# Fitting an antibody to a helical patch on a GIY-YIG nuclease

A lone tryptophan lies beside leucine and isoleucine side chains on a mostly helical patch of our target, a GIY-YIG nuclease family protein from Pseudomonadota. The binder is an antibody Fv. All structures and binding effects here are computed, not measured.

Target: MTDWQQPWFVYLLECTSGRIYTGVTPVVDRRITQHVKGRGALFTKINRPTRLLAAKPFASQHEAMKIEKQVKKAGAVEKRTLAAIWASQHPLSPDAQALFNS

Starting design: VH: EVQLVESGGGLVKPGGSLRLSCAASGFTFSDYLMHWVRQTPEKRLEWVATINAGGSSTYFPDSVKGRFTISRDNAKNSLYLQMNSLRAEDTAVYYCARDLQPLKEFAVFTMDVWGQGTTVTVSS VL: DIVMTQTPLSLSVTPGQPASISCKSSQRVDFLANLSILNWYLQKPGQSPQLLIYYVNVRASGVPDRFSGSGSGTDFTLKISRVEAEDVGVYYCMQGIYHWATFGGGTKVEIK

The predicted pose of the binder on its target:
């Protein structure tokens, strides 16, 4: 059955103390709003998110979750390297960044 | 505009030493990893050295490790390559290059902007 | 060391015709998330190298859309859809993963 499924994003958030959160979502803006309001994850309740580093679309939730698992295991330098590369290929919306200012 | 200008090349005998300099302008030098790449007379390109933005991490191929050192002075927007125990196979045009991404630490290398090069000849 | 092998070593191309250059690595050049770190450079006669394509298929600023890159794993290709006189020079591929860089041997492109 053909559907109008939106892609699933793997995203990276910079949090307080410079820590990096990796997550997946079909809707980036909504998920960031949840994190900023303290309703996202325990990690981001403790480590307040400060900006979106990158978000890359994937064709399915399964593929996005597989990539997320790999990225979570990486060191901080590797995560920041990946985020910079992804951001150059998938420029971030000004609207998404503005969510951290409200 | 981004500019990189190398200097310090010349003729040197085997076993000798030479210090290359690279003057950077048109960008925030202290935000970027910097590289040295050489081109042999046969036109082969060989990566020679990399230094992170803060100068705390350096990387070299086995062919020059222990003989070459890379350093930077961020206050002077300058990159250096100290070459010791020079050999005939070190004869090349040496280029200074900036990495593509303005990150202080970066796990991959991409040479974005290159200087004009300075020629080093190692010969008896 | 990851060895980068380019073919052909040289091309002589009639203006307006396509060109294709192959770059093969001795092992995968994958970073995280299936991302290959494979770049292409052009060195025009009498000039220093210039970045043409990075991360397999991203054109550098000012590079015409007749240049395209593709590939994954160990096999990568640079295509010029219609060669122009200004495209003459030596093309090099480069891998740059995990704090190490190696270049291909180069492919000389000439106009016939």
């Amino acid at each position: 059955m053909t559907d109008w499924q939106q892609p699933w994003f793997v995203y990276l958030l910079e949090c307080t103390s410079g820590r990096i959160y990796t997550g997946v979502t079909p809707v980036v803006d909504r998920r960031i709003t949840q994190h900023v309001k303290g309703r996202g994850a325990l990690f981001t309740k403790i480590n307040r998110p400060t900006r979106l580093l990158a978000a890359k679309p994937f064709a399915s939730q399964h593929e996005a979750m597989k990539i997320e698992k790999q990225v979570k295991k990486a060191g901080a330098v590797e995560k920041r390297t990946l985020a910079a590369i992804w951001a150059s290929q998938h420029p971030l919306s000004p609207d998404a960044q503005a969510l951290f200012n409200s | 505009e981004v500019q990189l200008v190398e200097s310090g090349g010349g003729l040197v005998k085997p076993g000798g030493s030479l210090r290359l300099s690279c003057a950077a302008s048109g960008f925030t030098f202290s935000d970027y990893l910097m590289h040295w790449v050489r081109q042999t007379p046969e036109k082969r390109l060989e990566w020679v050295a990399t230094i992170n933005a803060g100068g705390s991490s350096t990387y070299f191929p086995d062919s020059v490790k222990g003989r070459f050192t890379i350093s930077r002075d961020n206050a002077k927007n300058s990159l250096y390559l100290q070459m010791n125990s020079l050999r005939a196979e070190d004869t090349a045009v040496y280029y200074c290059a900036r990495d593509l991404q303005p990150l202080k630490e970066f796990a991959v290398f991409t040479m974005d902007v290159w200087g004009q090069g300075t020629t080093v000849t190692v010969s008896s | 060391d990851i060895v980068m092998t380019q073919t052909p070593l040289s091309l002589s191309v009639t203006p307006g015709q396509p060109a294709s250059i192959s770059c093969k690595s001795s092992q995968r050049v994958d970073f995280l998330a299936n991302l290959s770190i494979l770049n292409w450079y052009l060195q025009k006669p009498g000039q220093s190298p210039q970045l043409l394509i990075y991360y397999v298929n991203v054109r550098a600023s000012g590079v015409p859309d007749r240049f395209s890159g593709s590939g994954s794993g160990t096999d990568f290709t640079l295509k010029i859809s219609r060669v122009e006189a200004e495209d003459v020079g030596v093309y090099y591929c480069m891998q740059g993963i995990y704090h190490w860089a190696t270049f291909g041997g180069g492919t000389k492109v000439e106009i016939k």

Binder residues carry VH or VL and are numbered sequentially along each chain; unprefixed residues are the target's. Initially, CDR-H3 lies against V77, E78, T81 and A84, while CDR-L1 covers the surface around L82 and reaches the tryptophan, W86. Each candidate is made from and compared with the reference, the best design so far. Only improvements carry forward.

## 1. VL N34H + VL Y55W

This variant's predicted binding parallels the reference. VL H34, like the asparagine, only grazes I67 and Q70. VL W55 rests on I85 as the tyrosine does, so the larger ring finds no new partner.

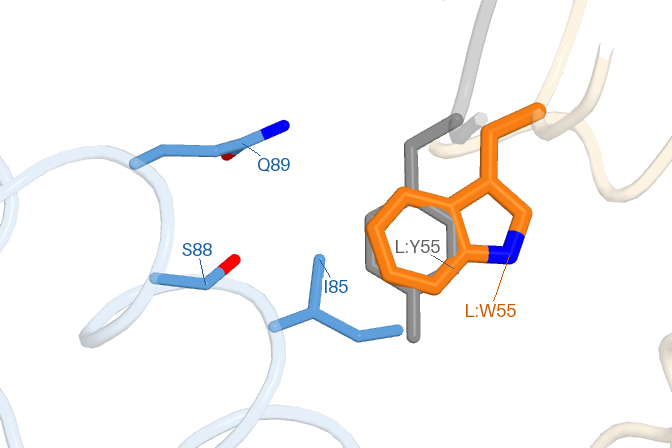
VL Y55W near I85, S88 and Q89, with the old side chain gray, the new one orange and target residues blue. Dashes in these pictures mark polar contacts in a single prediction; the description keeps to bonds found in a majority of the models.

## 2. VH E105Y + VH F106T

If these edits are made, the Fv is expected to bind about equally well. VH Y105 keeps the contact with V77. VH T106 gives up the phenylalanine's packing against T81 and A84, suggesting that this ring is dispensable.

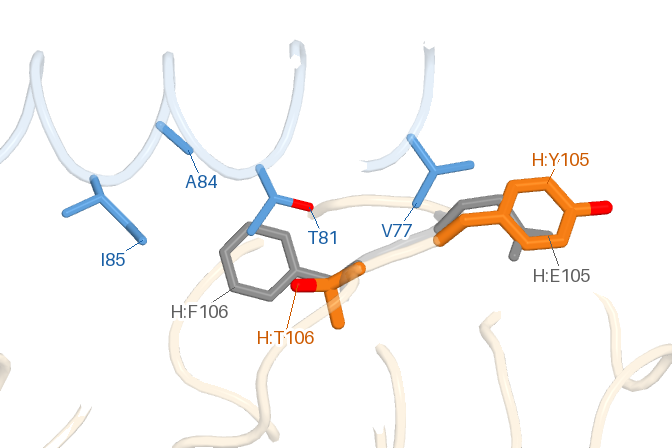
VH E105Y + VH F106T beside V77, T81, A84 and I85.

## 3. VL A33Q + VL I37W

Frankly, this mutant looks like a large step backward in the predictions. VL A33 fits against I67, L82 and W86, its backbone hydrogen-bonded to Q70, while VL I37 skims I85. The variant cannot be placed reliably. Crowding is plausible, from either larger side chain.

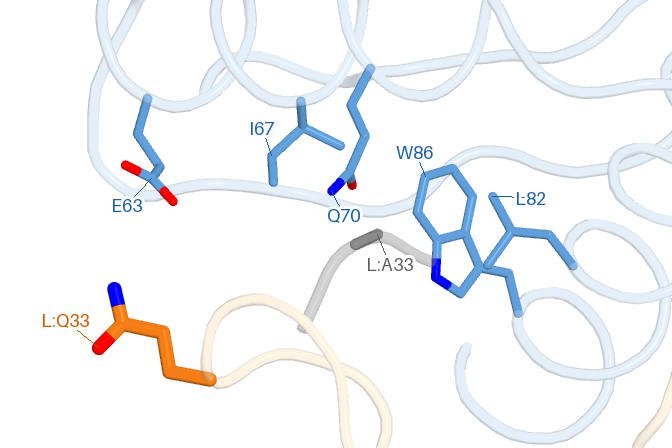
VL A33Q overlaid on the reference pose, near I67, Q70, L82 and W86.

## 4. VH Q101M + VL L32D

Relative to the reference, this pair is predicted to bind far worse. VH Q101 only brushes A84, but VL L32 nestles among Q70, A74, E78 and L82. No dependable pose emerges. Aspartate may cost nonpolar packing and repel E78, although the pair does not isolate it.

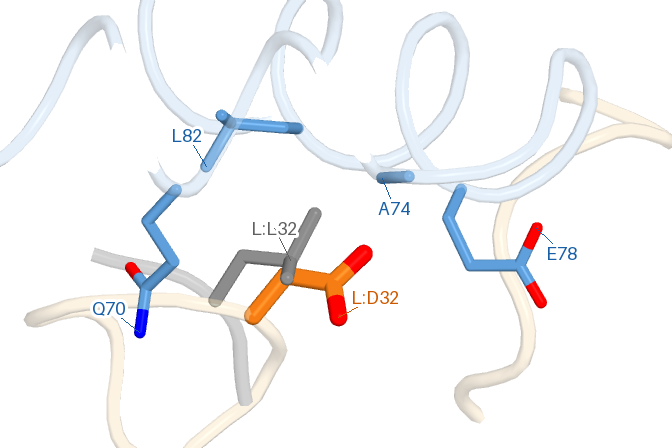
VL L32D overlaid on the reference pose, among Q70, A74, E78 and L82.

## 5. VH F106K + VL Y55L

In modelled binding, this variant underperforms the reference. VL L55 still meets I85, but VH K106 loses the packing on T81 and A84. Other contacts go too: VH E105 with V77, VL A33 with W86, and the backbone hydrogen bond between VH A107 and T81. The disturbance appears to spread.

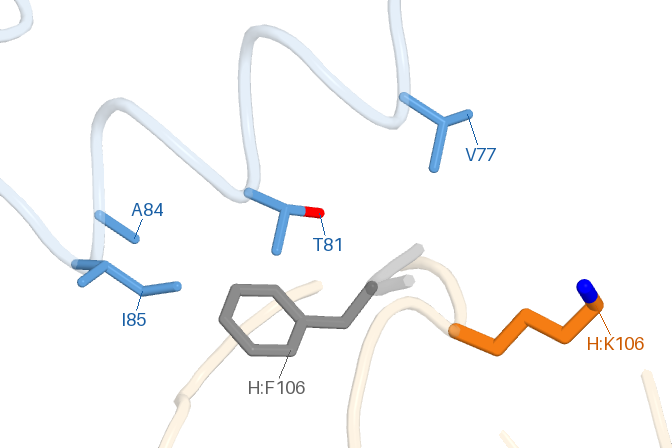
VH F106K with V77, T81, A84 and I85.

## 6. VH Q101T + VH F106S

With these edits, the Fv is expected to bind better, and both enter the reference. VH T101 still just brushes A84. VH S106 trades the ring's packing for glancing contact with V77 and T81, while VH L103 settles onto A84. Less bulk may let the loop sit differently, but neither edit earns the credit alone.

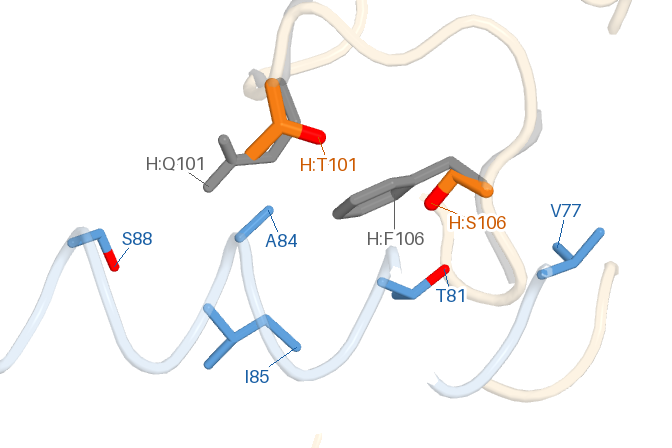
VH Q101T + VH F106S near V77, T81, A84 and S88.

## 7. VH V108H

This mutant looks like a step backward in predicted binding. VH V108 leans on T81; histidine keeps that contact and adds I85. The contacts do not explain the loss.

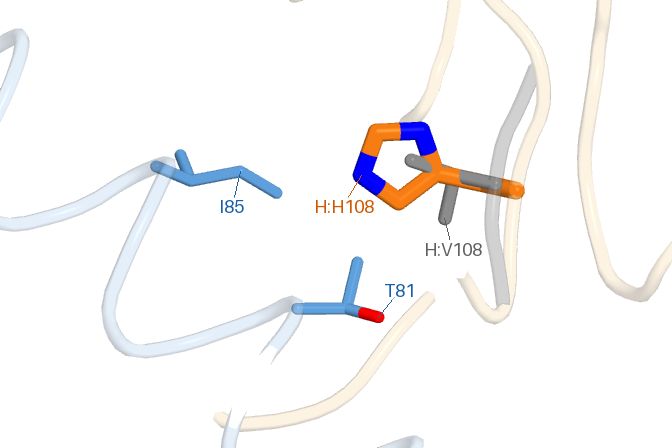
VH V108H beside T81 and I85.

## 8. VH S106W + VL L32H

Against the reference, this pair is computed to bind far worse. A bulky ring replaces the lightly engaged VH S106, and a polar ring replaces the leucine lodged against A74 and L82. Without a trustworthy pose the new contacts are unknown, though suspicion again falls on losing VL L32.

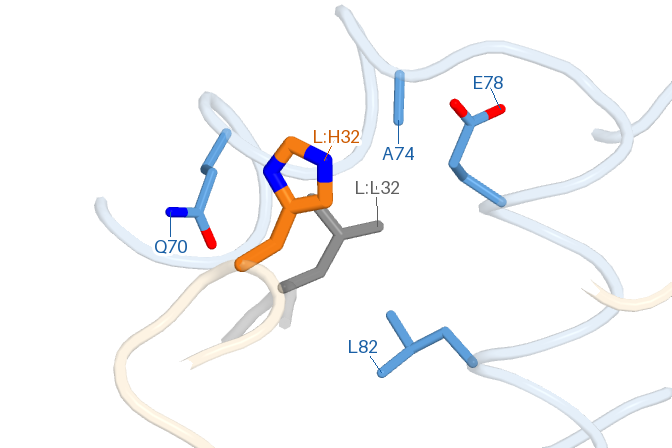
VL L32H superimposed on the reference pose, with Q70, A74, E78 and L82.

## 9. VL L32E + VL L35M

This variant's predicted binding falls far below the reference. The edits replace VL L32 and the leucine resting on I85, and the resulting pose is uncertain. Leucine to methionine is chemically mild, so another acid near E78 seems the likelier cause.

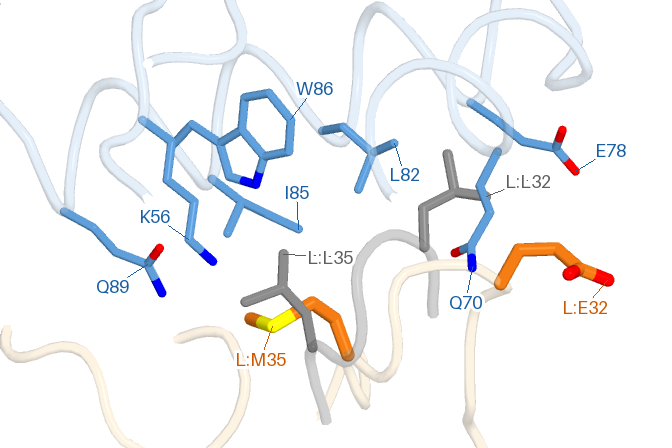
VL L32E + VL L35M near Q70, E78, L82, I85 and W86.

## 10. VL A33V

If VL A33V is made, predicted binding stays about level. Valine keeps I67 and now lies against Q70, but loses W86 and the backbone hydrogen bond to Q70. VL L32 also leaves Q70. A little extra bulk seems tolerable here.

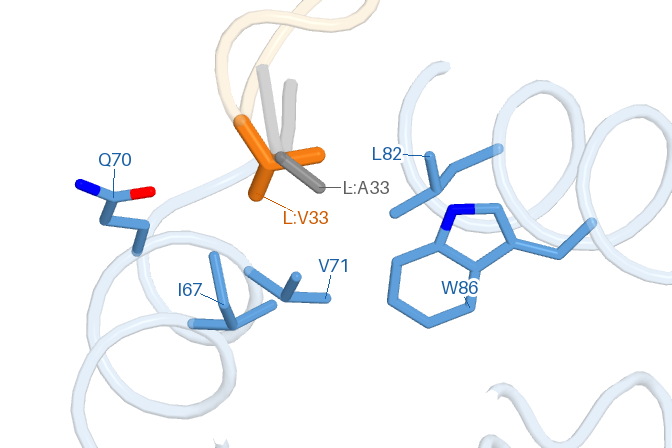
VL A33V among I67, Q70, V71, L82 and W86.

## 11. VL F31H

As modelled, this mutant looks like a setback. VL F31 spans E78, T81, L82 and I85. Histidine gains a hydrogen bond to the E78 backbone but drops I85, and VL L32 loses Q70. Broad nonpolar coverage apparently outweighs the new bond.

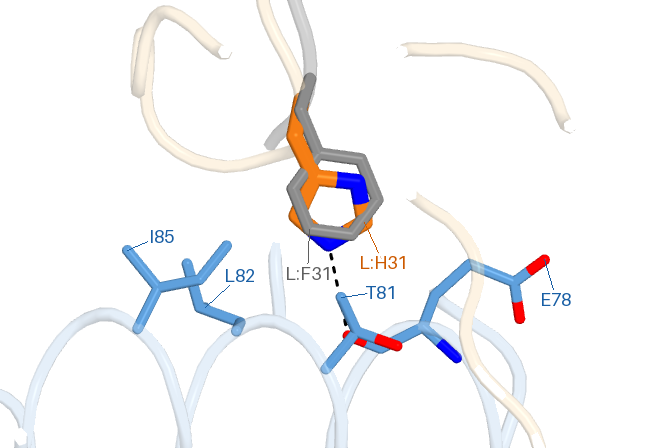
VL F31H with E78, T81, L82 and I85.

## 12. VH A107L + VL L35V

Relative to the reference, this pair is expected to bind about the same. VH L107 shifts its packing from T81 to V77, keeping E78 and the backbone bond to T81. VL V35 adds L82 to I85. Gains elsewhere, at V71 and I85, may offset contacts lost with A84, Q70 and W86.

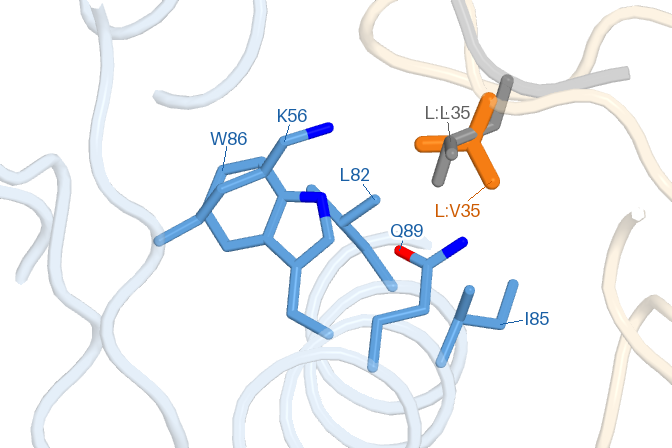
VL L35V near K56, L82, I85, W86 and Q89.

## 13. VL L35T

This variant outperforms the reference in predicted binding and replaces it. Where leucine rests on I85, threonine meets L82 and hydrogen-bonds to W86, plausibly pairing its hydroxyl with the indole NH. VL I37 closes onto I85, and VL Y55 gains S88 and a backbone hydrogen bond with Q89, although some packing on Q70, E78 and A84 goes. Valine has a similar shape and brings no gain in candidate 12, which hints that the hydroxyl matters, though a second edit blurs the comparison.

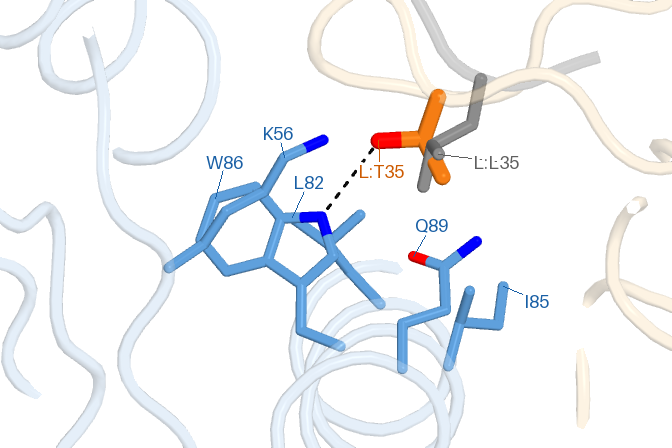
VL L35T near K56, L82, I85, W86 and Q89.

## 14. VL F31Y + VL L32H

If both edits are made, the Fv is predicted to bind far worse. VL Y31 preserves the phenylalanine's contacts and hydrogen-bonds to the E78 backbone. VL H32 keeps A74 and E78 but loses L82, and VH A107 stops packing against T81. Losing the leucine is again the likeliest explanation.

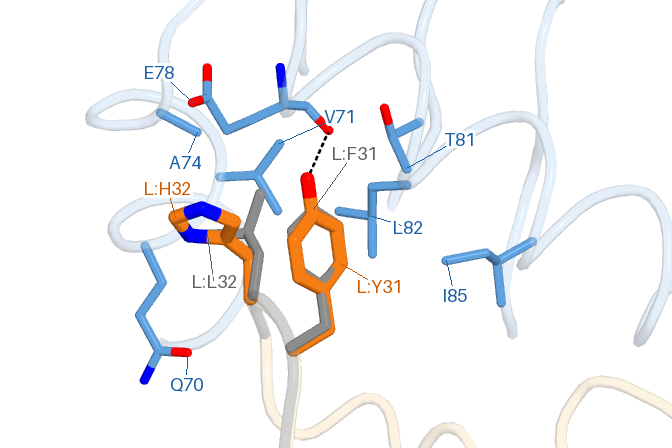
VL F31Y + VL L32H with A74, E78, T81, L82 and I85.

## 15. VL W100K

Honestly, this mutant looks like a wash in the predictions. Neither side chain makes lasting contact with the target from this CDR-L3 position, which probably explains the indifference.

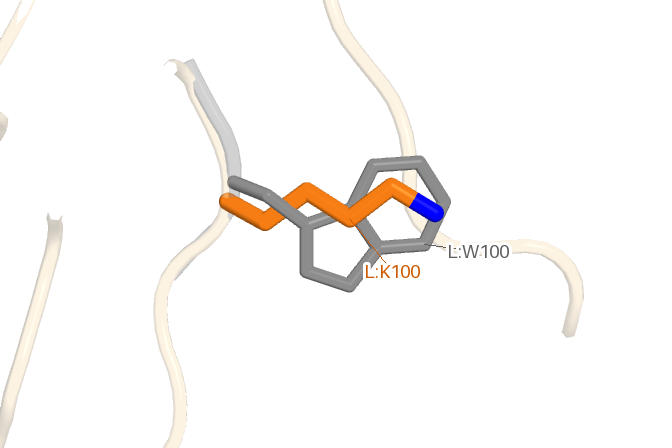
VL W100K, with no target residue close enough to draw.

## 16. VH T101Q + VL I37V

Relative to the reference, this pair is predicted to bind better, and both edits carry forward. Where threonine only grazes A84, the restored VH Q101 lies against it and hydrogen-bonds to S88. VL V37 eases away from I85, and VL A33 loses W86. The same glutamine hardly engages in the starting design, so its reach seems to depend on the surrounding residues. The two edits' contributions remain unseparated.

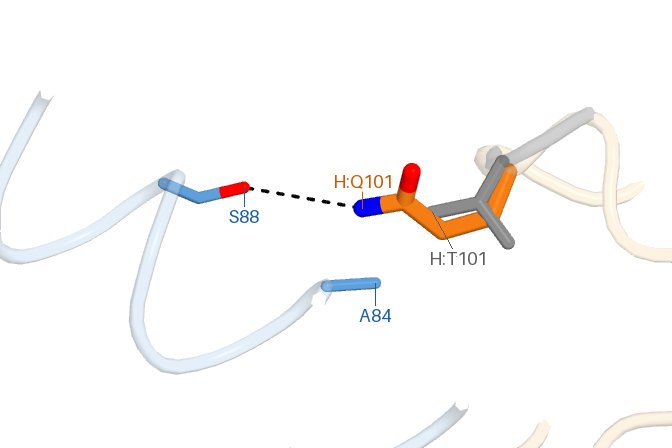
VH T101Q beside A84 and S88.

## 17. VH A107N + VL Y54T

This variant's computed binding parallels the reference. VH N107 keeps the alanine's contacts with T81, packs against E78, and adds hydrogen bonds to T81 and the E78 backbone. In the framework, VL T54 loses the tyrosine's faint touch on S88. The new bonds may merely repay the cost of shedding water.

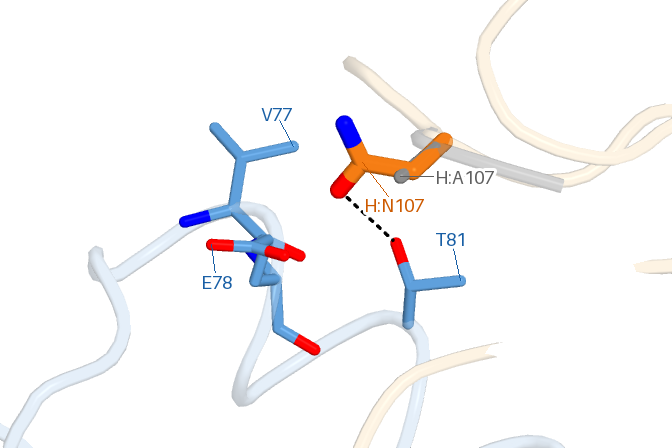
VH A107N with V77, E78 and T81.

## What this target wants

Candidate 16 is the best overall, with far better predicted binding than the start and a confidently modelled interface. Its net edits are VH F106S + VL L35T + VL I37V.

Final design: VH: EVQLVESGGGLVKPGGSLRLSCAASGFTFSDYLMHWVRQTPEKRLEWVATINAGGSSTYFPDSVKGRFTISRDNAKNSLYLQMNSLRAEDTAVYYCARDLQPLKESAVFTMDVWGQGTTVTVSS VL: DIVMTQTPLSLSVTPGQPASISCKSSQRVDFLANTSVLNWYLQKPGQSPQLLIYYVNVRASGVPDRFSGSGSGTDFTLKISRVEAEDVGVYYCMQGIYHWATFGGGTKVEIK

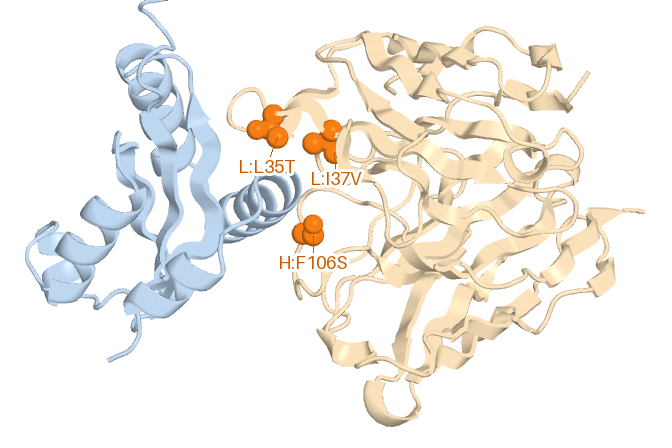
The final complex, target pale blue and binder pale orange, with side chains that differ from the start as orange spheres.

The predictions favor a nonpolar core in CDR-L1: phenylalanine at VL 31 across E78, T81, L82 and I85, and leucine at VL 32 against A74, E78 and L82. Every candidate replacing that leucine fares far worse, though each carries a second edit. Beside this core, they favor a small side chain at VL 33 against I67, and threonine at VL 35 to hydrogen-bond with W86.

In CDR-L2, VL Y55 covers I85, S88 and Q89, and VL V58 also meets Q89. In CDR-H3, the favored arrangement has VH Q101 reaching S88, VH E105 on V77, the VH A107 backbone bonded to T81, and nonpolar VH V108 against T81 and I85. Serine suffices at VH 106.

The predictions argue against acids at VL 32 and histidine at VL 31, VL 32 or VH 108. They also disfavor enlarging VL 33 and VL 37 together, or combining lysine at VH 106 with leucine at VL 55. Extra hydrogen bonds do not guarantee a predicted gain, and appear most useful when the nonpolar core stays intact.